Biochemist: The target is a bacterial DUF1971 domain-containing protein: MAKELICYKRMPVWTADRLPQMFREKHNTKVGTWGKLTVLKGQLKFFELNEDGSVIAEHLFSAGSESPFVEPQSWHRVEAASDDLECFLEFYCTPEDYFSKNTI

The starting nanobody is: EVQLVESGGGLVQPGGSLRLSCAASGFTFSDYAMSWVRQAPGKGLEWIGRIDTRSDTLYNPSLKSLVTISRDNSKNTLYLQMNSLRAEDTATYYCARLRVSTISGGPITLYKVDYWGQGTTVTVSS

In silico complex, binder last:
Amino acid sequence: MAKELICYKRMPVWTADRLPQMFREKHNTKVGTWGKLTVLKGQLKFFELNEDGSVIAEHLFSAGSESPFVEPQSWHRVEAASDDLECFLEFYCTPEDYFSKNTI
Amino acid sequence: EVQLVESGGGLVQPGGSLRLSCAASGFTFSDYAMSWVRQAPGKGLEWIGRIDTRSDTLYNPSLKSLVTISRDNSKNTLYLQMNSLRAEDTATYYCARLRVSTISGGPITLYKVDYWGQGTTVTVSS
């Protein structure tokens, strides 16, 4: 089913040596929150996980490839796959959630 | 400079109808999706719906039967038609511009809200 989402937060650009530990360990996104991780330079490895931490799939992403898109509450972790990695994370929610949380 | 200016608000009786306009300037209107949002007194914002660049619409399910969003790209104008108005539809109505952030593979469209209008006030009262 088609879905439309609005970006509500963009995190700073991370480098390989500054990729937050929280994202390198098993974690999930909140209910109602989608994540998009964009690789600007280098390579990133993305692991889809079961809740127990076992790996469902691995994906390698490079600059110019499709970005990983993380559904709410899905378990995952990432690691730098090159020393020159630069990437950033954006958070998305439904239009109803976006507008109800904002003021003009 | 991007500007969005809403108009057409005013006093209307319950059961009445009203068409609001949002005049856009400072950008190529036909390249952007647009949204309507409202804020009742003392309440948070409520999303009404959006119209994309192909004039396809998507509505808040709770309002779908009451509203119609349309656009006239030759006049750089977004419209909101409201029918069967009720006291709870009293609010300030805003238009907002949506920029496509990126398109990933699959059925998801990603937007960023980048500009807001100043609002026009609708009062539904007998």
């Amino acid at each position: 089913m088609a879905k439309e989402l609005i970006c509500y937060k963009r995190m700073p650009v991370w480098t390989a040596d500054r990729l937050p530990q929280m994202f390198r360990e098993k974690h999930n996104t909140k209910v109602g929150t989608w994540g998009k991780l964009t690789v600007l330079k280098g390579q990133l490895k993305f692991f889809e996980l079961n809740e127990d931490g076992s790996v469902i799939a691995e994906h390698l992403f490079s600059a110019g490839s499709e970005s990983p898109f993380v559904e709410p509450q899905s378990w995952h972790r990432v690691e730098a796959a090159s020393d020159d990695l630069e990437c950033f994370l954006e958070f998305y929610c439904t239009p109803e959630d976006y507008f109800s949380k904002n003021t003009i | 400079e991007v500007q969005l200016v809403e108009s057409g608000g005013g006093l209307v009786q319950p059961g009445g109808s009203l068409r609001l306009s949002c005049a856009a300037s400072g950008f190529t209107f036909s390249d952007y999706a647009m949204s309507w949002v409202r804020q009742a007194p003392g309440k948070g914002l409520e999303w009404i719906g959006r119209i994309d660049t192909r004039s396809d619409t998507l509505y808040n399910p709770s309002l779908k039967s009451l509203v119609t969003i349309s656009r006239d790209n030759s006049k750089n104008t977004l419209y909101l038609q409201m029918n069967s108005l009720r006291a709870e539809d009293t609010a300030t109505y805003y238009c907002a511009r949506l920029r496509v952030s990126t398109i990933s593979g699959g059925p998801i469209t990603l937007y960023k809200v980048d500009y807001w209008g100043q609002g026009t006030t609708v009062t539904v009262s007998s």

How does it sit?

Structural biologist: All structures and outcomes here are computed, not measured. Numbering runs sequentially along each chain, without an antibody scheme. In the binder's CDR3, T109 and Y111 form backbone hydrogen bonds with target K3, L5 and C7. Framework residues V37, L45, W47 and W116 gather around target F99, and CDR2's R50 forms a salt bridge with target E4.

Biochemist: What happens with T109D and Y111M together in the binder?

Structural biologist: Both original residues pair with the target's backbone, and Y111 also rests against target E4. The variant is predicted to bind much more weakly than the start. It has no reliable pose, and neither substitution can be blamed alone.

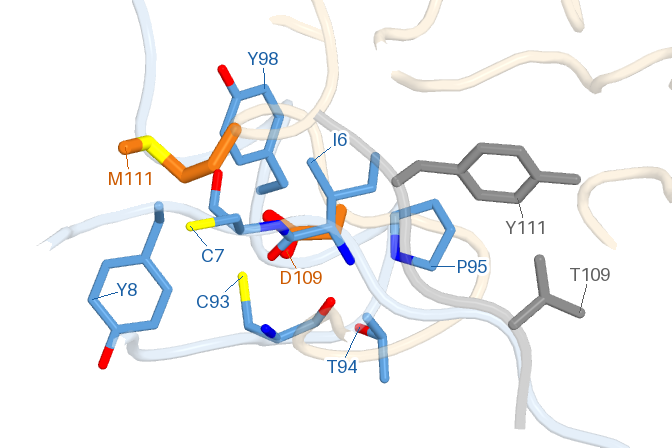
T109D and Y111M overlaid on the earlier pose near target I6, C7 and Y98, with old side chains gray, new ones orange and target residues blue. Here and below, any dashes link polar atoms that lie close in one sampled model; the text goes by what most predictions agree on, which may be fewer bonds.

Biochemist: What about S104I in CDR3?

Structural biologist: S104 has no lasting contact with the target. The variant is predicted to bind more weakly and cannot be placed with confidence. The contacts don't explain why.

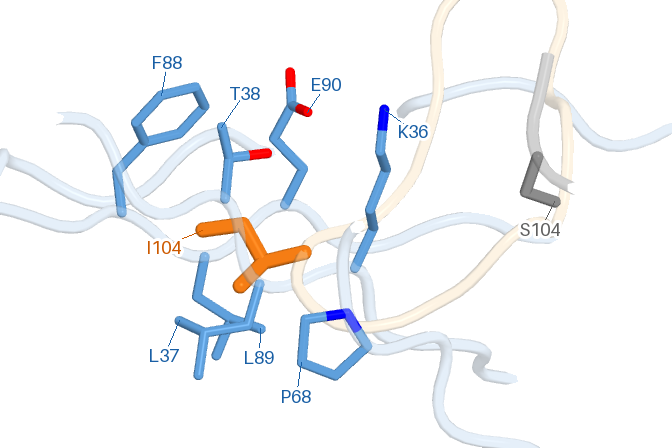
S104I overlaid on the earlier pose, near target K36, P68 and E90.

Biochemist: And S35M with V113W?

Structural biologist: S35, in CDR1, grazes target F99, while V113, in CDR3, nestles against target I6, Y98 and F99. Predicted binding is weaker, with no dependable pose. Either larger side chain might crowd this hydrophobic patch.

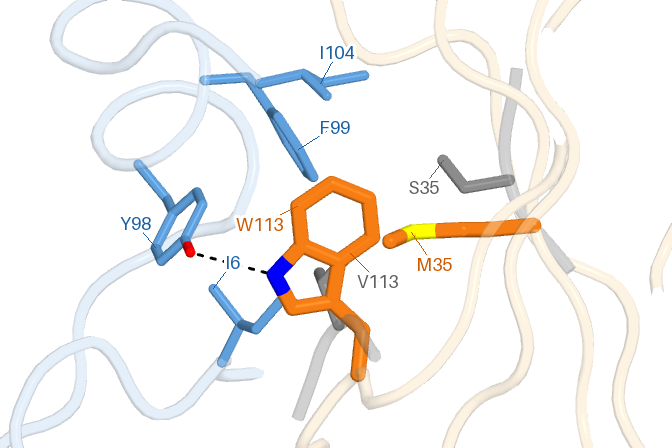
S35M and V113W beside target I6, Y98 and F99.

Biochemist: What does Y111F do?

Structural biologist: The tyrosine lies against target E4 and pairs with L5 and C7. Predicted binding is about the same, so the start remains the running best. Phenylalanine keeps those contacts, suggesting the hydroxyl is dispensable, though binder L45 loses touch with target T103.

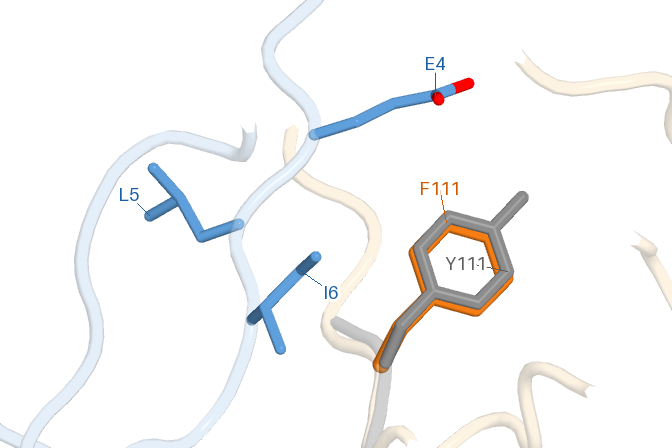
Y111F beside target E4, L5 and I6.

Biochemist: And its neighbor, with L110V?

Structural biologist: L110 sits against target L5, F69 and Y92. This variant is predicted to bind much more weakly. No clear pose emerges, but valine's branching next to the backbone may fit poorly here.

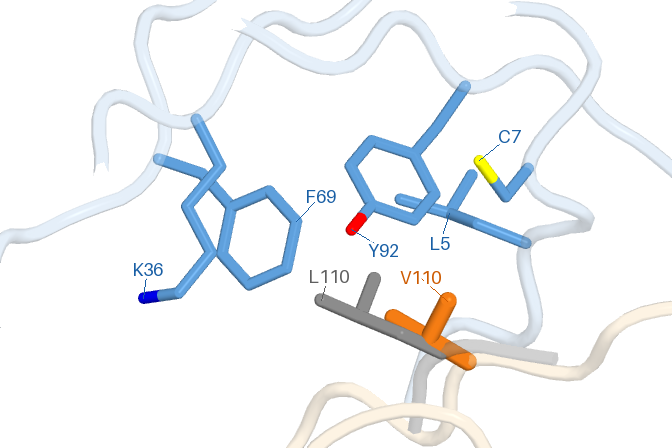
L110V among target L5, F69 and Y92.

Biochemist: How does S101L fare?

Structural biologist: S101, in CDR3, hydrogen-bonds to target Y92. The variant is predicted to bind more tightly and becomes the running best. Leucine now lies against Y92, whose ring probably suits a hydrophobic partner. The gain comes even though binder K112 loses its contact with target C7 and its salt bridge with E90; it also moves clear of the target's like-charged R10.

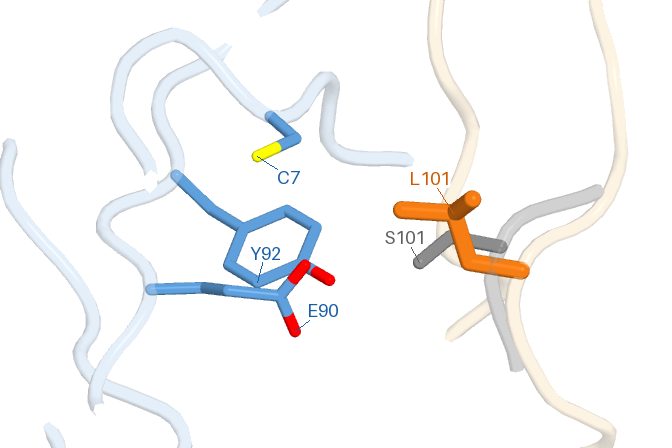
S101L near target C7, E90 and Y92.

Biochemist: With L101 carried forward, what about R50Y?

Structural biologist: R50 makes the salt bridge with target E4. Replacing it is predicted to weaken binding. Tyrosine still reaches E4 but cannot complement its negative charge, which likely accounts for the loss.

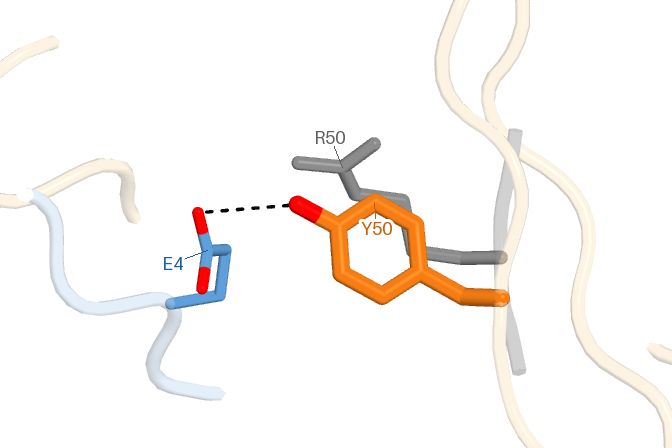
R50Y beside target E4.

Biochemist: And L58A, also in CDR2?

Structural biologist: L58 leans on target E4 too. Predicted binding is essentially unchanged, and the substitution is not kept. Alanine only brushes E4, while binder Y111 gains a hydrogen bond to it. The leucine's contact seems to matter little.

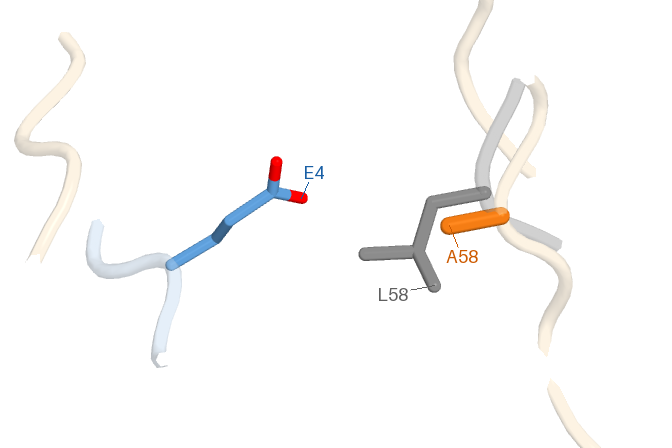
L58A beside target E4.

Biochemist: What comes of V113I?

Structural biologist: V113 fits against target I6, Y98 and F99. With isoleucine, the design is predicted to bind much more weakly and has no reliable pose. The difference is just one carbon, so I infer a tight space, consistent with the trial that included tryptophan here.

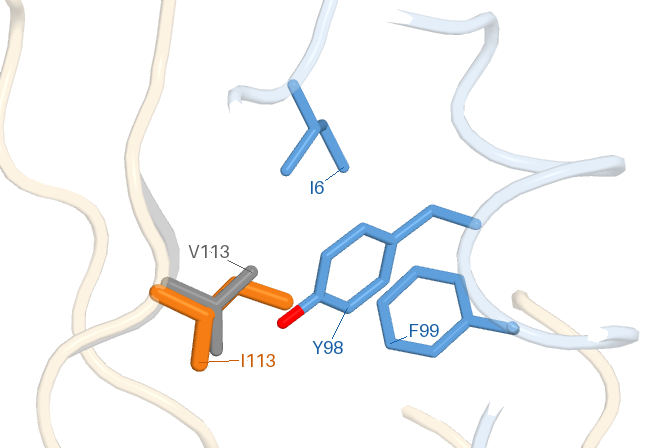
V113I among target I6, Y98 and F99.

Biochemist: How about L58Y with L110A?

Structural biologist: L58 contacts target E4, and L110 contacts target L5, F69 and Y92. The pair is predicted to bind about as well as the running best, which stays. Tyrosine still meets E4, while alanine retains only Y92. Leucine's bulk may be unnecessary at 110 in this background, although the tyrosine could be compensating.

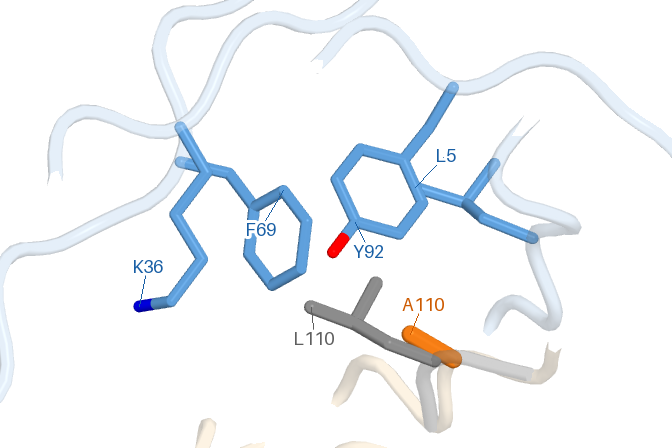
L110A near target L5, F69 and Y92.

Biochemist: And I108V with Y111V?

Structural biologist: In the running best, CDR3's I108 touches target K3, L5 and F69, and Y111's side chain touches target E4. Much weaker binding is predicted. V108 keeps only L5; V111 keeps the backbone pairing but trades E4 for target I6, while binder R50 gains packing against E4. Lost packing from either shortened side chain could be responsible.

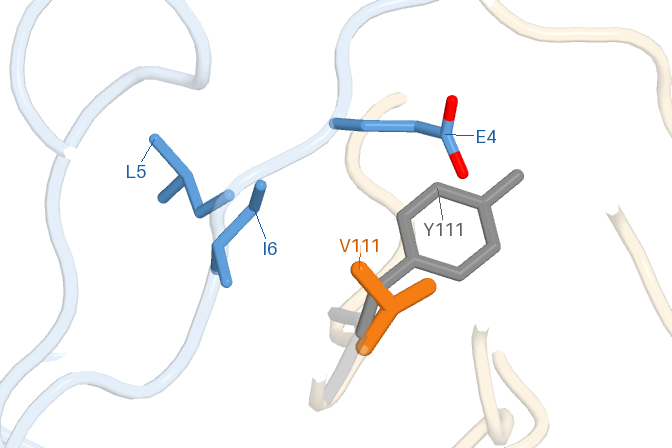
Y111V beside target E4, L5 and I6.

Biochemist: What does Y111M do by itself?

Structural biologist: It replaces that same tyrosine against target E4, and predicted binding holds level, so Y111 stays. Methionine preserves the E4 contact and backbone pairing, suggesting reach matters more than aromaticity. That casts suspicion on T109D in the first trial, though the background differed.

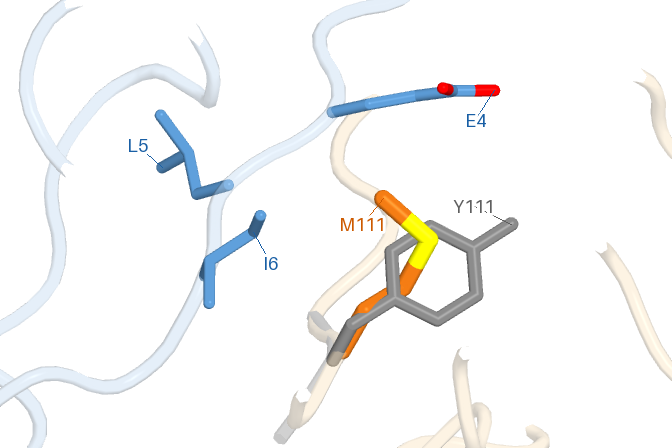
Y111M beside target E4, L5 and I6.

Biochemist: And P107M in CDR3?

Structural biologist: P107 makes a backbone hydrogen bond with target K3. The variant is predicted to bind much as before and is not carried forward. Methionine retains that bond and adds a contact with a methionine modelled at the target's N-terminus, perhaps too mobile a partner to help.

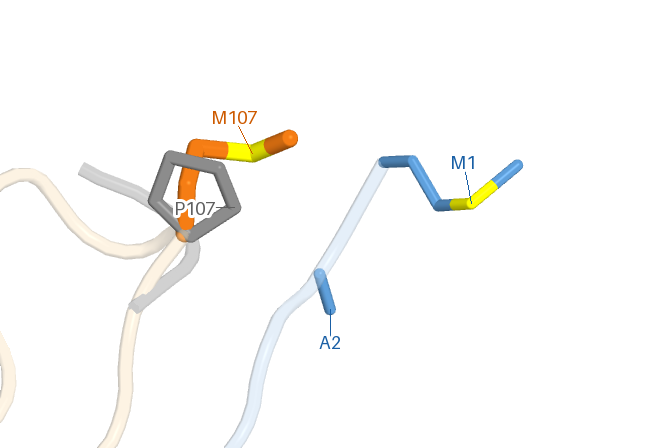
P107M near target M1 and A2.

Biochemist: What about T102G?

Structural biologist: T102, in CDR3, hydrogen-bonds to target K36 in the start but only skims it in the running best. The variant is predicted to bind more tightly and takes over as the running best. Glycine makes no persistent contact, but binder S104 now meets target F69, and P107 loses its bond to target K3. Glycine's flexibility may let the loop settle differently.

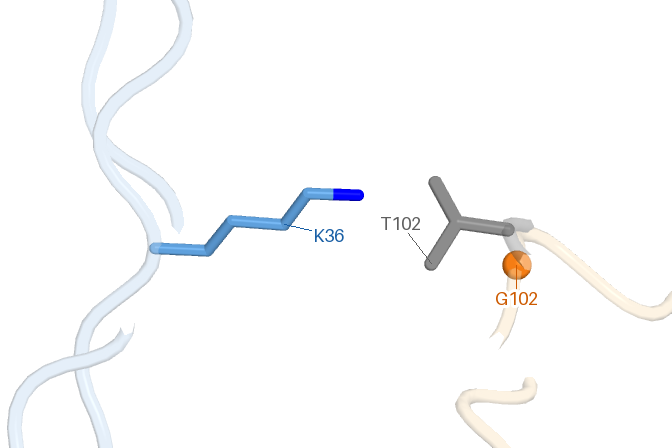
T102G near target K36.

Biochemist: With L101 and G102 in place, how does L110N fare?

Structural biologist: L110 still lies against target L5, F69 and Y92. The variant is predicted to bind much more weakly, with no trustworthy pose. A polar amide is probably costly to bury in this hydrophobic patch, a cost alanine would avoid.

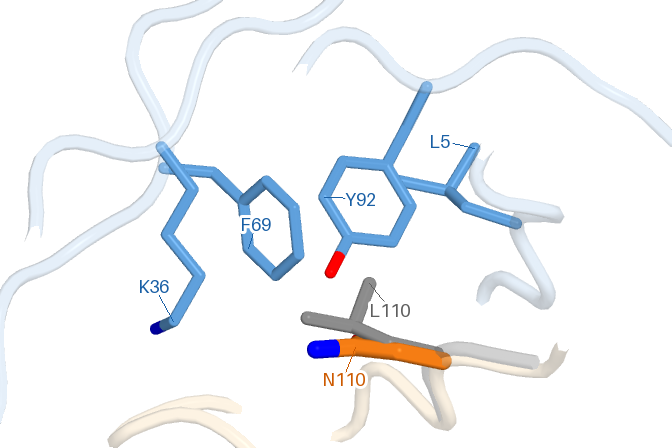
L110N among target L5, F69 and Y92.

Biochemist: And L58A together with S104I?

Structural biologist: Here L58 only grazes target E4, and S104 rests against target F69. The pair is predicted to bind more tightly and becomes the running best. A58 remains marginal at E4, binder I104 lies against F69, and I108 loses its contact with target K3. Earlier, L58A alone was neutral and S104I alone unfavorable. G102 may have positioned the loop so isoleucine can use the aromatic ring, but neither substitution is isolated in this background.

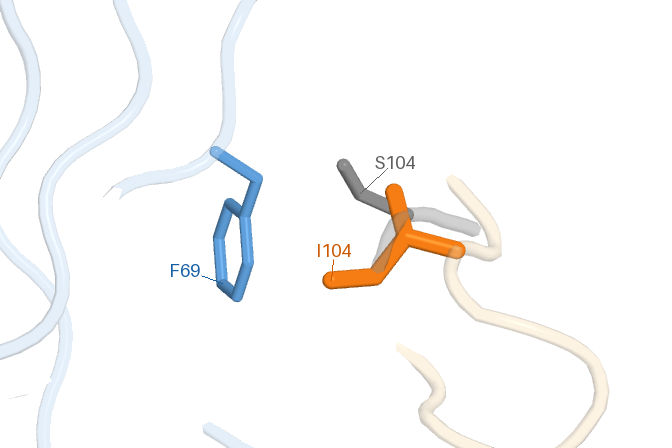
S104I beside target F69.

Biochemist: Which design is best overall?

Structural biologist: The one carrying L58A, S101L, T102G and S104I, which has a confidently modelled interface and is predicted to bind much more tightly than the start: EVQLVESGGGLVQPGGSLRLSCAASGFTFSDYAMSWVRQAPGKGLEWIGRIDTRSDTAYNPSLKSLVTISRDNSKNTLYLQMNSLRAEDTATYYCARLRVLGIIGGPITLYKVDYWGQGTTVTVSS

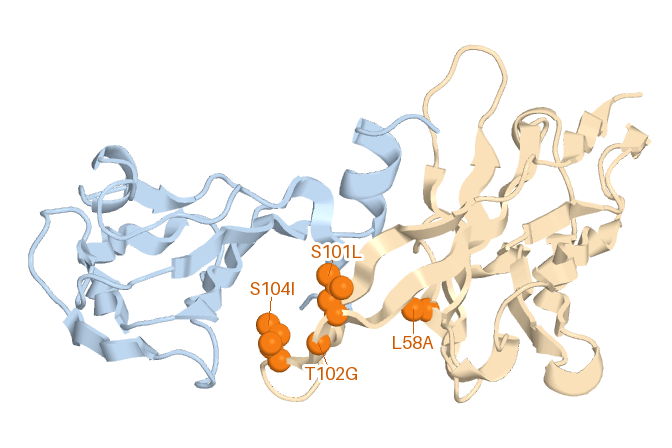
The final complex, with the target pale blue, the binder pale orange and side chains that differ from the start as orange spheres.

Biochemist: What does this target want from a binder?

Structural biologist: The predictions favor a CDR3 that pairs its backbone with target K3, L5 and C7 through positions 109 and 111, flanked by hydrophobic contacts. Those come from leucine at 101 against target Y92, leucine at 110 against target L5, F69 and Y92, and valine at 113 against target I6, Y98 and F99. The framework also covers target F99, though its main contact residues were never varied.

They also favor arginine at binder position 50 for target E4, and glycine at 102. Isoleucine at 104 appears in an improved design only alongside G102 and A58. Position 111 accepts tyrosine, phenylalanine or methionine, and 58 and 107 seem tolerant.

They argue against enlarging V113, putting valine or asparagine at 110, or exchanging R50 for tyrosine. T109D and the I108V and Y111V pair also look best avoided, though that evidence comes only from combined substitutions.